# Nanobody substitutions against a Bacillales DUF309 domain-containing protein

Target sequence: MQRKYPEEYYQFFKKFNEGEYYECHDLLEEIWMIDKQNKFLQGLLQVAVAIYHFQTGNISGSRLLFHSAYKYLQPYRPKYWDLDLEPVIAYIEKALTYLPEEKRITIEEVKKINFPIVKLHLDEGE

Starting nanobody (VHH): DVQLVESGGGLVQPGGSLRLSCAASESSISGYLMAWYRQGPGEQRELVAVINSAGSADYADSVKGRFTISRDNAKNMVYLLMSNLRPEDTAVYYCNRLEAGPWGQGTQVTVSS

Co-folded model of the target and the binder:
């Protein structure tokens, strides 16, 4: 099959939707080695890493990265590289309301939080 | 294969300032998101600042207004300027690519009267 975007872009969504947020690092970094100023891909990475920080109990890191991703993705709304960004923005806003006030919590405390999950899909058709 | 070496830590009085340096080698950091983390006594690492390839930065609330992250891509360096230091800023400070790869030794900052 021919793909419109680099294979790593499609693999990012596969890993993201499987909940493998740490594995998302290398996928997008390989793409932006060609386009180092691509803030869209940097914003997407930050969403994945923000979720990862929450899962490890690092709440202050999660909050920082969600806010940064929110800022990075604004210029690309409503849609870029066939990704509808409105669900991504809405997810970030919702996720921030679930973060506790503590800067760090235990893994057992993380498991008690019903943290929101989003699945991201490319809209390559009209 | 980028190697990151932190330096510039030391003992400082409350209200003081320090400038931390992160020297990168083996590979360029140009194009990567870079970050500073810290680990206080008996604590786990926390993310304190992130900077994109163009120099746009974001900070944890605990350091906002007091810390400034910067980069010099030509010199392959990342910096953290810390001002108005408080005892709670005492920690080992690390630079990293958003938790990618192994951590370096870090640089100790101690804020004590």
């Amino acid at each position: 099959m021919q793909r419109k975007y680099p294979e790593e872009y499609y693999q990012f969504f596969k890993k993201f939707n499987e909940g493998e947020y740490y594995e998302c690092h290398d996928l997008l970094e390989e793409i932006w080695m060609i386009d180092k100023q691509n803030k869209f891909l940097q914003g997407l990475l930050q969403v994945a890493v923000a979720i990862y920080h929450f899962q490890t109990g690092n709440i202050s890191g999660s909050r920082l990265l969600f806010h940064s991703a929110y800022k990075y993705l604004q210029p690309y709304r409503p849609k870029y590289w066939d990704l509808d960004l409105e669900p991504v923005i809405a997810y970030i806003e919702k996720a921030l309301t679930y973060l506790p006030e503590e800067k760090r919590i235990t893994i057992e405390e993380v498991k008690k939080i019903n943290f929101p999950i989003v699945k991201l899909h490319l809209d390559e058709g009209e | 294969d980028v190697q990151l070496v932190e330096s510039g830590g030391g003992l400082v009085q409350p209200g003081g300032s320090l400038r931390l340096s992160c020297a990168a080698s083996e590979s360029s950091i140009s194009g990567y998101l870079m970050a500073w983390y810290r680990q206080g006594p008996g604590e786990q690492r926390e993310l304190v600042a992130v900077i994109n390839s163009a120099g746009s930065a974001d900070y944890a609330d605990s350091v906002k207004g007091r810390f400034t992250i910067s980069r010099d891509n030509a010199k392959n360096m990342v910096y953290l300027l810390m001002s108005n230091l408080r005892p709670e800023d005492t920690a080992v400070y690390y630079c990293n690519r958003l938790e990618a790869g192994p951590w370096g030794q870090g640089t100790q900052v101690t804020v004590s009267s």

Both chains are numbered sequentially, without an antibody numbering scheme. All structures and binding effects here are computed estimates that experiments would have to confirm.

The site is largely helical. The nanobody's CDR1 lies against target Glu29, Trp32 and Met33, CDR2 spans target Lys36, Ser68 and Tyr72, and CDR3 meets target Tyr22, His25 and His53. Framework Leu47 rests on target Leu64 and Leu65. Each mutant is built on and compared with the current lead, initially the starting nanobody.

## The CDR2 loop

S53T is predicted to be helpful and becomes the current lead. Like serine, Thr53 hydrogen bonds to the backbone of target Lys36, but it also bonds to target Gln42. Its branched side chain may hold the hydroxyl in place, offsetting the loss of binder Glu99's backbone bond to target Tyr22.

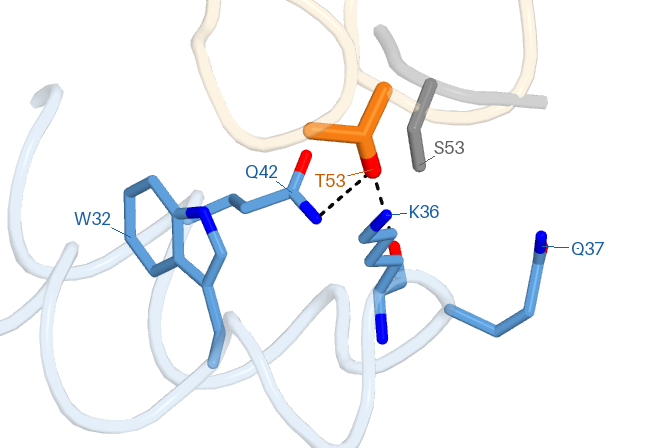
S53T near target Trp32, Lys36 and Gln42, with the old side chain gray, the new one orange and target residues blue. Throughout, dashed lines are the polar contacts of just the one model drawn; the text counts only contacts that most of the models share.

S56R is far less likely to bind, by the model, which cannot place it reliably. Ser56, in CDR2, only grazes target Lys39 and Tyr72. A long, positive arginine may be hard to accommodate beside that lysine.

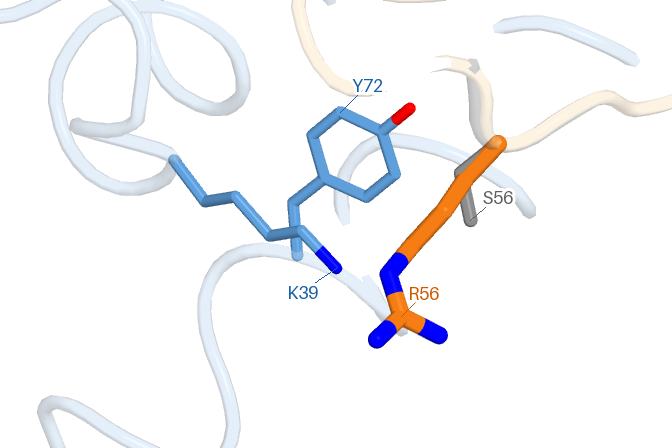
S56R laid onto the earlier design's pose, with target Lys39 and Tyr72.

## The CDRs against the helical face

Y32K/L98I outperforms the current lead in silico, and both substitutions are carried forward. In CDR1, Tyr32's packing on target Glu29 and Met33 gives way to a salt bridge from Lys32 to Glu29. In CDR3, Ile98 packs on target Val49, and its backbone bonds to target His53 rather than His25. Binder Arg97 loses its salt bridges to target Asp26 and Glu29. This mutant alone cannot apportion the credit.

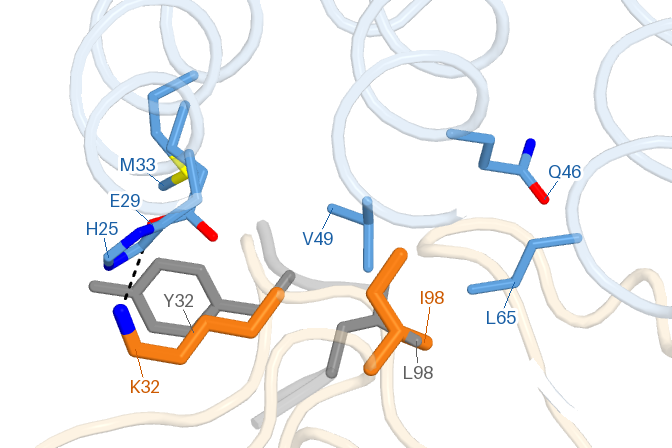
Y32K/L98I with target His25, Glu29, Met33 and Val49.

V50I/A100L is expected to be a much weaker binder and yields no dependable pose. In the current lead, CDR2's Val50 packs on target Leu64 and Leu65, while the backbone of CDR3's Ala100 bonds to target Tyr22. Both side chains grow, so crowding is plausible at either position.

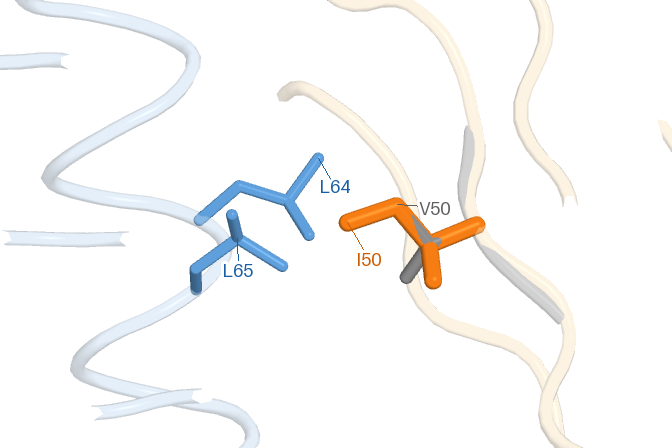
V50I laid onto the earlier design's pose, with target Leu64 and Leu65.

For the reversion I98L, the predicted effect is negative. Leucine still packs on target Val49, but its backbone bond returns from target His53 to His25. This isolates position 98 and suggests that isoleucine, which branches closer to the backbone, sets the loop more favorably.

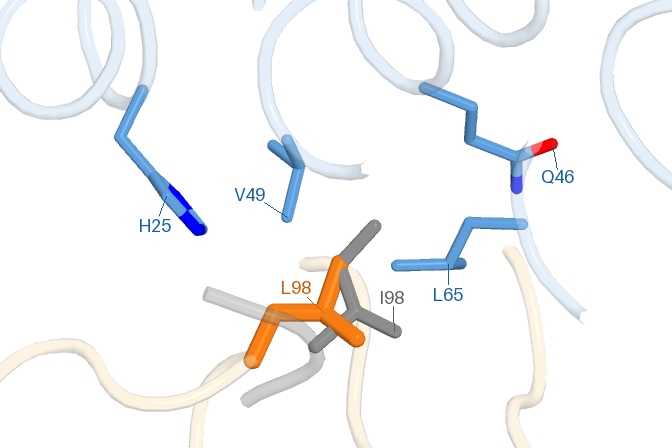
I98L with target His25, Gln46, Val49 and Leu65.

G31N, in CDR1, is more likely to bind, by the model, and becomes the current lead. Its backbone bond to target Trp32 is unchanged. The gains lie in CDR2, where Asn52 now bonds to target Gln42 and Thr53 packs on target Lys36. Replacing flexible glycine may therefore help indirectly, by steadying the loops.

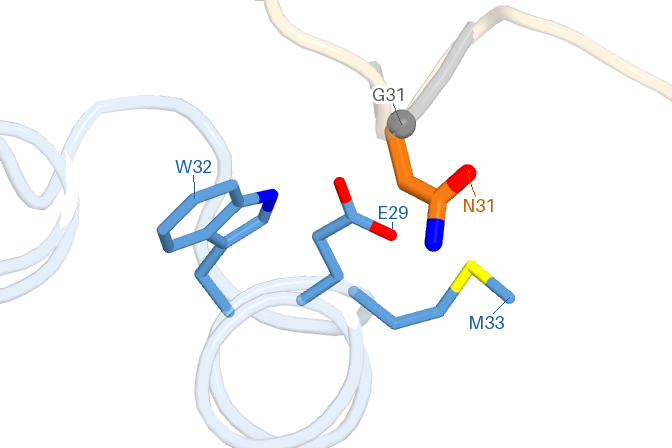
G31N with target Glu29, Trp32 and Met33.

## CDR2 beside target Tyr72

N52Y is predicted to be very harmful, leaving the pose uncertain. Binder Asn52 hydrogen bonds to target Gln42 and Tyr72 and packs on the latter. A bulky ring probably cannot reproduce what the compact amide does between these partners.

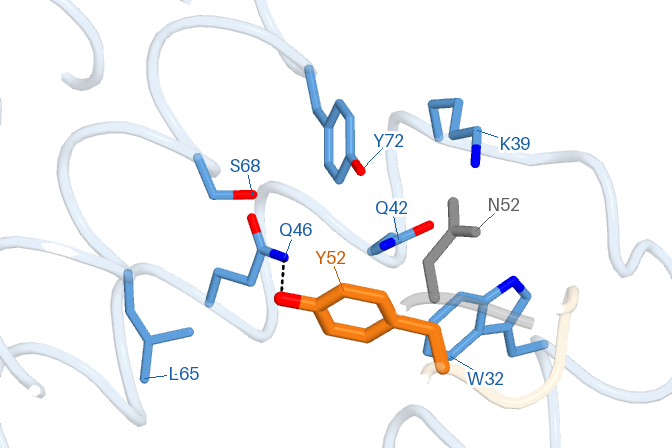
N52Y with target Gln42, Tyr72 and their neighbors.

S56R, repeated on the current lead, again underperforms severely in silico and has no reliable placement. The serine lies at the fringe of target Lys39, Lys71 and Tyr72. Since it has little contact to lose, arginine's bulk or charge is the likelier problem.

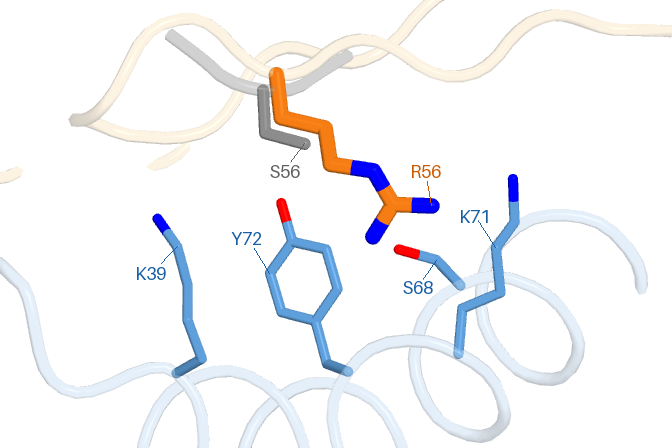
S56R with target Lys39, Ser68, Lys71 and Tyr72.

## CDR3 around target Tyr22 and His25

A100R is expected to be a weaker binder. Where alanine offers a backbone bond to target Tyr22, arginine bonds to Tyr22, packs on it and His25, and forms a salt bridge with target Asp26. However, binder Arg97 loses its bond to Tyr22, and binder Leu47 and Val50 lose packing on target His53 and Leu65, respectively. The local gains may come at the expense of the wider fit.

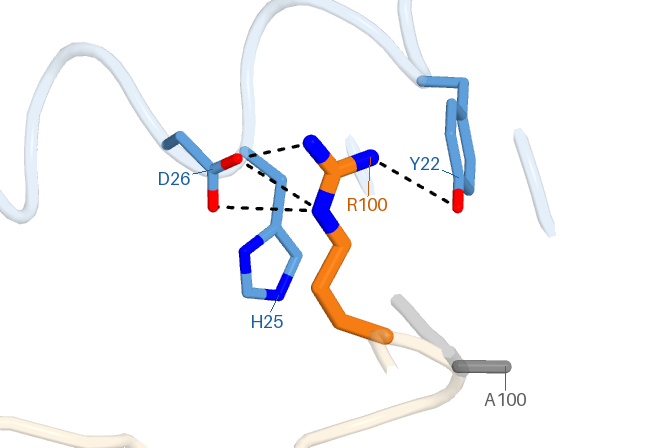
A100R with target Tyr22, His25 and Asp26.

The predicted effect of E99L is negative, although it removes a negative charge near target Glu29. Glu99 packs on target Tyr22, His25 and Val49, whereas leucine trades Val49 for target Tyr52. Binder Arg97 and Ala100 both lose their bonds to Tyr22, which may outweigh any electrostatic relief.

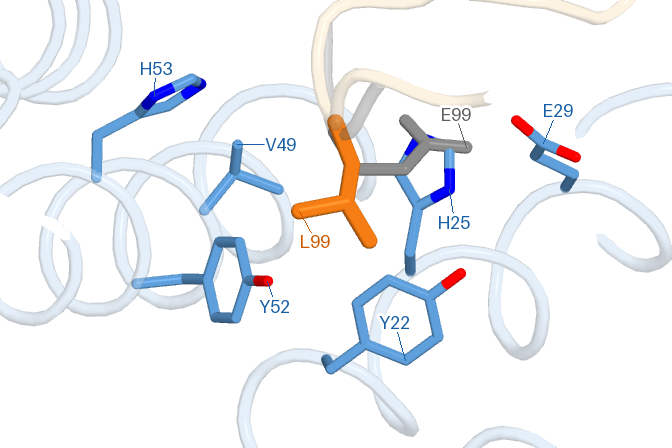
E99L with target Tyr22, His25, Glu29, Val49 and Tyr52.

R97W is far less likely to bind, by the model, and no trustworthy complex emerges. Arg97 hydrogen bonds to target Tyr22 and His25, close to the acidic Asp26 and Glu29. Tryptophan lacks both the charge and the flexible reach that seem to suit this patch.

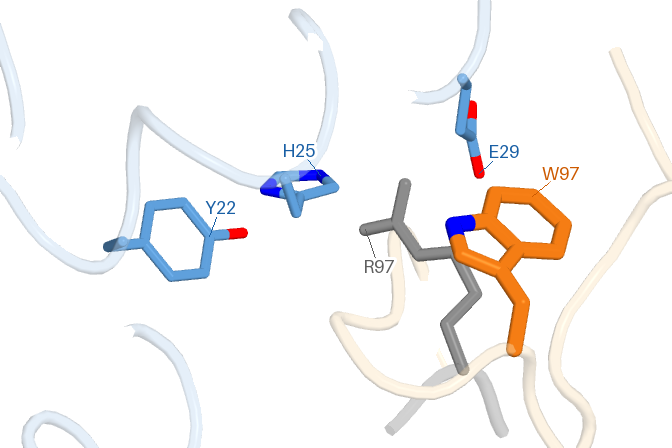
R97W with target Tyr22, His25 and Glu29.

I98L, now alongside Asn31, is again predicted to be harmful. Leucine packs on target Leu65 as well as Val49, but the backbone bond once more shifts from target His53 to His25. Binder Asn52 and Arg97 lose their bonds to target Gln42 and Tyr22, respectively. Loop placement appears to matter more than the extra packing.

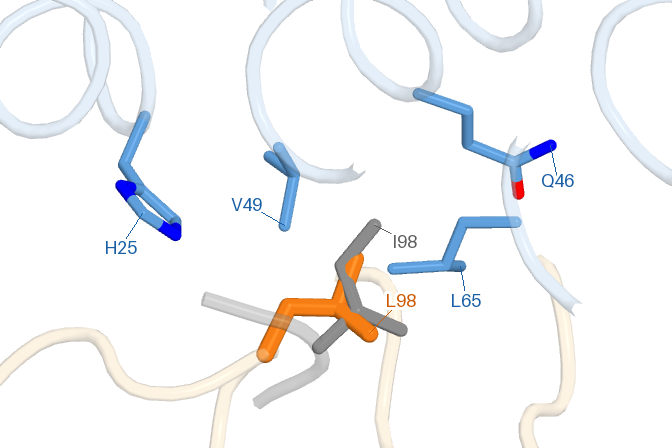
I98L with target His25, Gln46, Val49 and Leu65.

E99L/A100R underperforms in silico, as each substitution does alone. Leu99 keeps the glutamate's packing partners and adds target Tyr52, but Arg100 only brushes target Tyr22 and Thr56, without alanine's backbone bond. As in both single mutants, binder Arg97 loses its bond to Tyr22 and binder Leu47 leaves target His53, suggesting a shared cost.

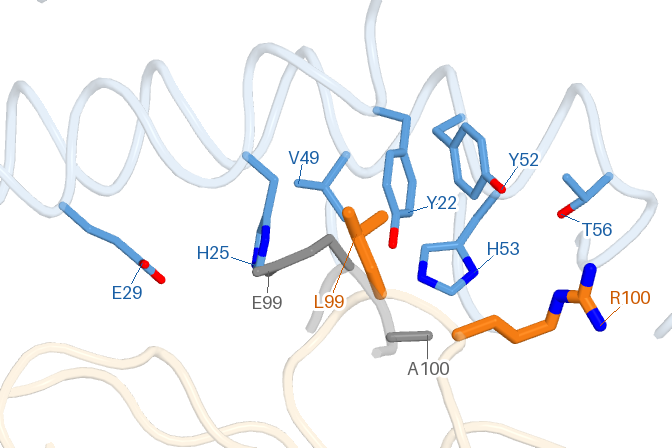
E99L/A100R with target Tyr22, His25, Val49, Tyr52 and Thr56.

## CDR2 along target Lys36 to Gln42, and CDR3

A54W is predicted to be harmless but no real improvement, and is not retained. Alanine scarcely reaches target Lys36 and Gln37, while tryptophan packs on both and on target Asn38, Lys39 and Gln42. Binder Asn52 loses its bond to Gln42 and Thr53 its packing on Lys36, perhaps cancelling the gain.

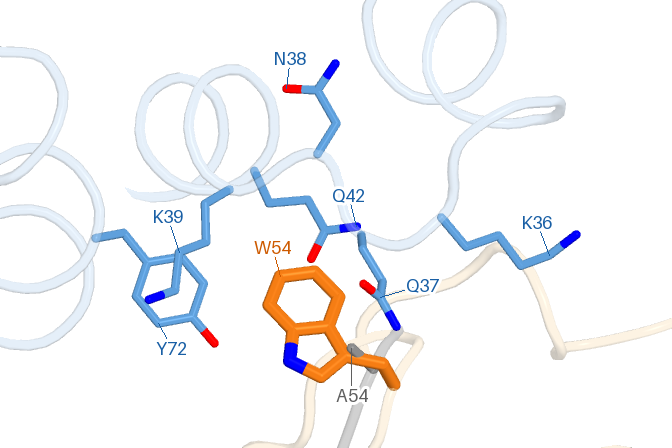
A54W with target Lys36, Gln37, Asn38, Lys39 and Gln42.

T53K is expected to be a far weaker binder, with no convincing pose. Thr53 bonds to target Gln42 and the Lys36 backbone, and packs on Lys36. Lysine removes the short hydroxyl and would bring positive charge toward a lysine-bearing stretch, either of which could be responsible.

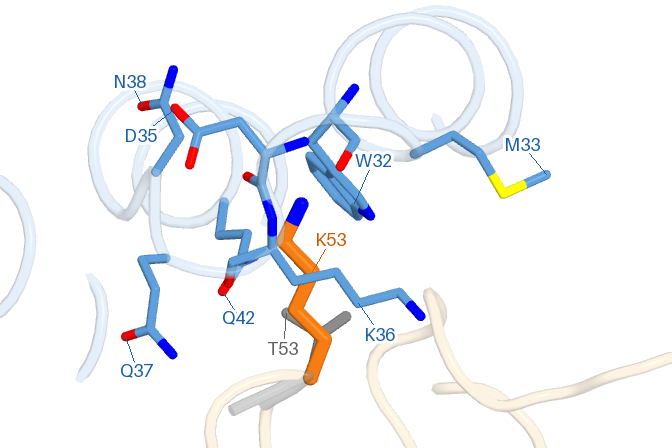
T53K laid onto the earlier design's pose, with target Trp32, Lys36 and Gln42.

For S56R/E99L, the predicted effect is strongly negative. Like serine, Arg56 makes only marginal contact with target Lys39 and Tyr72. Leu99 again exchanges target Val49 for Tyr52, and binder Arg97 loses its Tyr22 bond while gaining salt bridges to target Asp26 and Glu29. These contacts do not explain so large a drop, though it matches that of S56R alone.

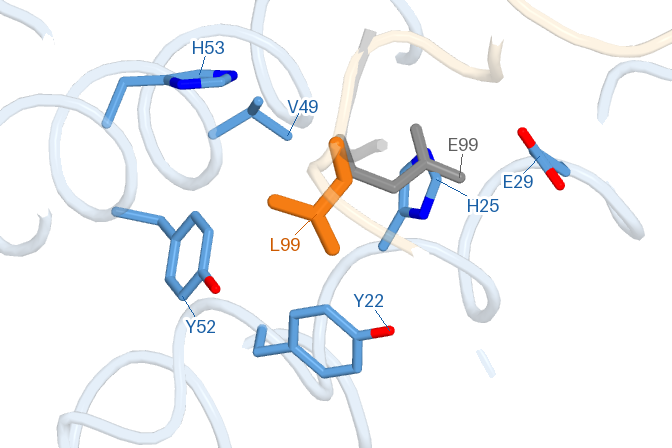
E99L with target Tyr22, His25, Glu29, Val49 and Tyr52.

## What the target wants from a binder

The best design, G31N/Y32K/S53T/L98I, far outperforms the starting nanobody in silico, and its interface is modelled with confidence.

Final sequence: DVQLVESGGGLVQPGGSLRLSCAASESSISNKLMAWYRQGPGEQRELVAVINTAGSADYADSVKGRFTISRDNAKNMVYLLMSNLRPEDTAVYYCNRIEAGPWGQGTQVTVSS

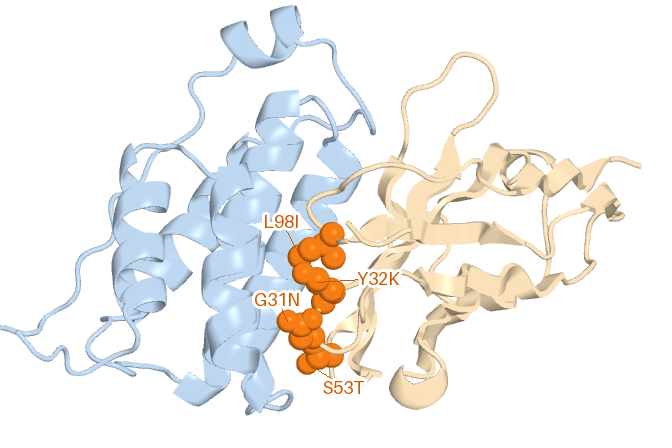
The final complex, with the target pale blue, the binder pale orange and side chains that differ from the start as orange spheres.

In CDR2, the predictions favor compact polar side chains: Asn52 between target Gln42 and Tyr72, Thr53 at target Lys36 and Gln42, and serine at 56. In CDR1, they favor asparagine over glycine at 31. Lys32 complements target Glu29, although its separate contribution is untested.

In CDR3, they favor Arg97 bonding to target Tyr22 and His25, branched Ile98 against target Val49 and His53, glutamate over leucine at 99, and small Ala100. Binder Leu33, Leu47 and Val50 supply hydrophobic packing, while binder Glu46 and Asp58 pair with target Lys103 and Lys71; none of these five is varied alone.

The predictions weigh most heavily against large aromatics at binder positions 52 and 97, long positive side chains at 53 and 56, and enlarging 50 and 100 together. Extra contacts at 54, 99 or 100 bring no predicted benefit in these mutants, each of which gives up existing hydrogen bonds.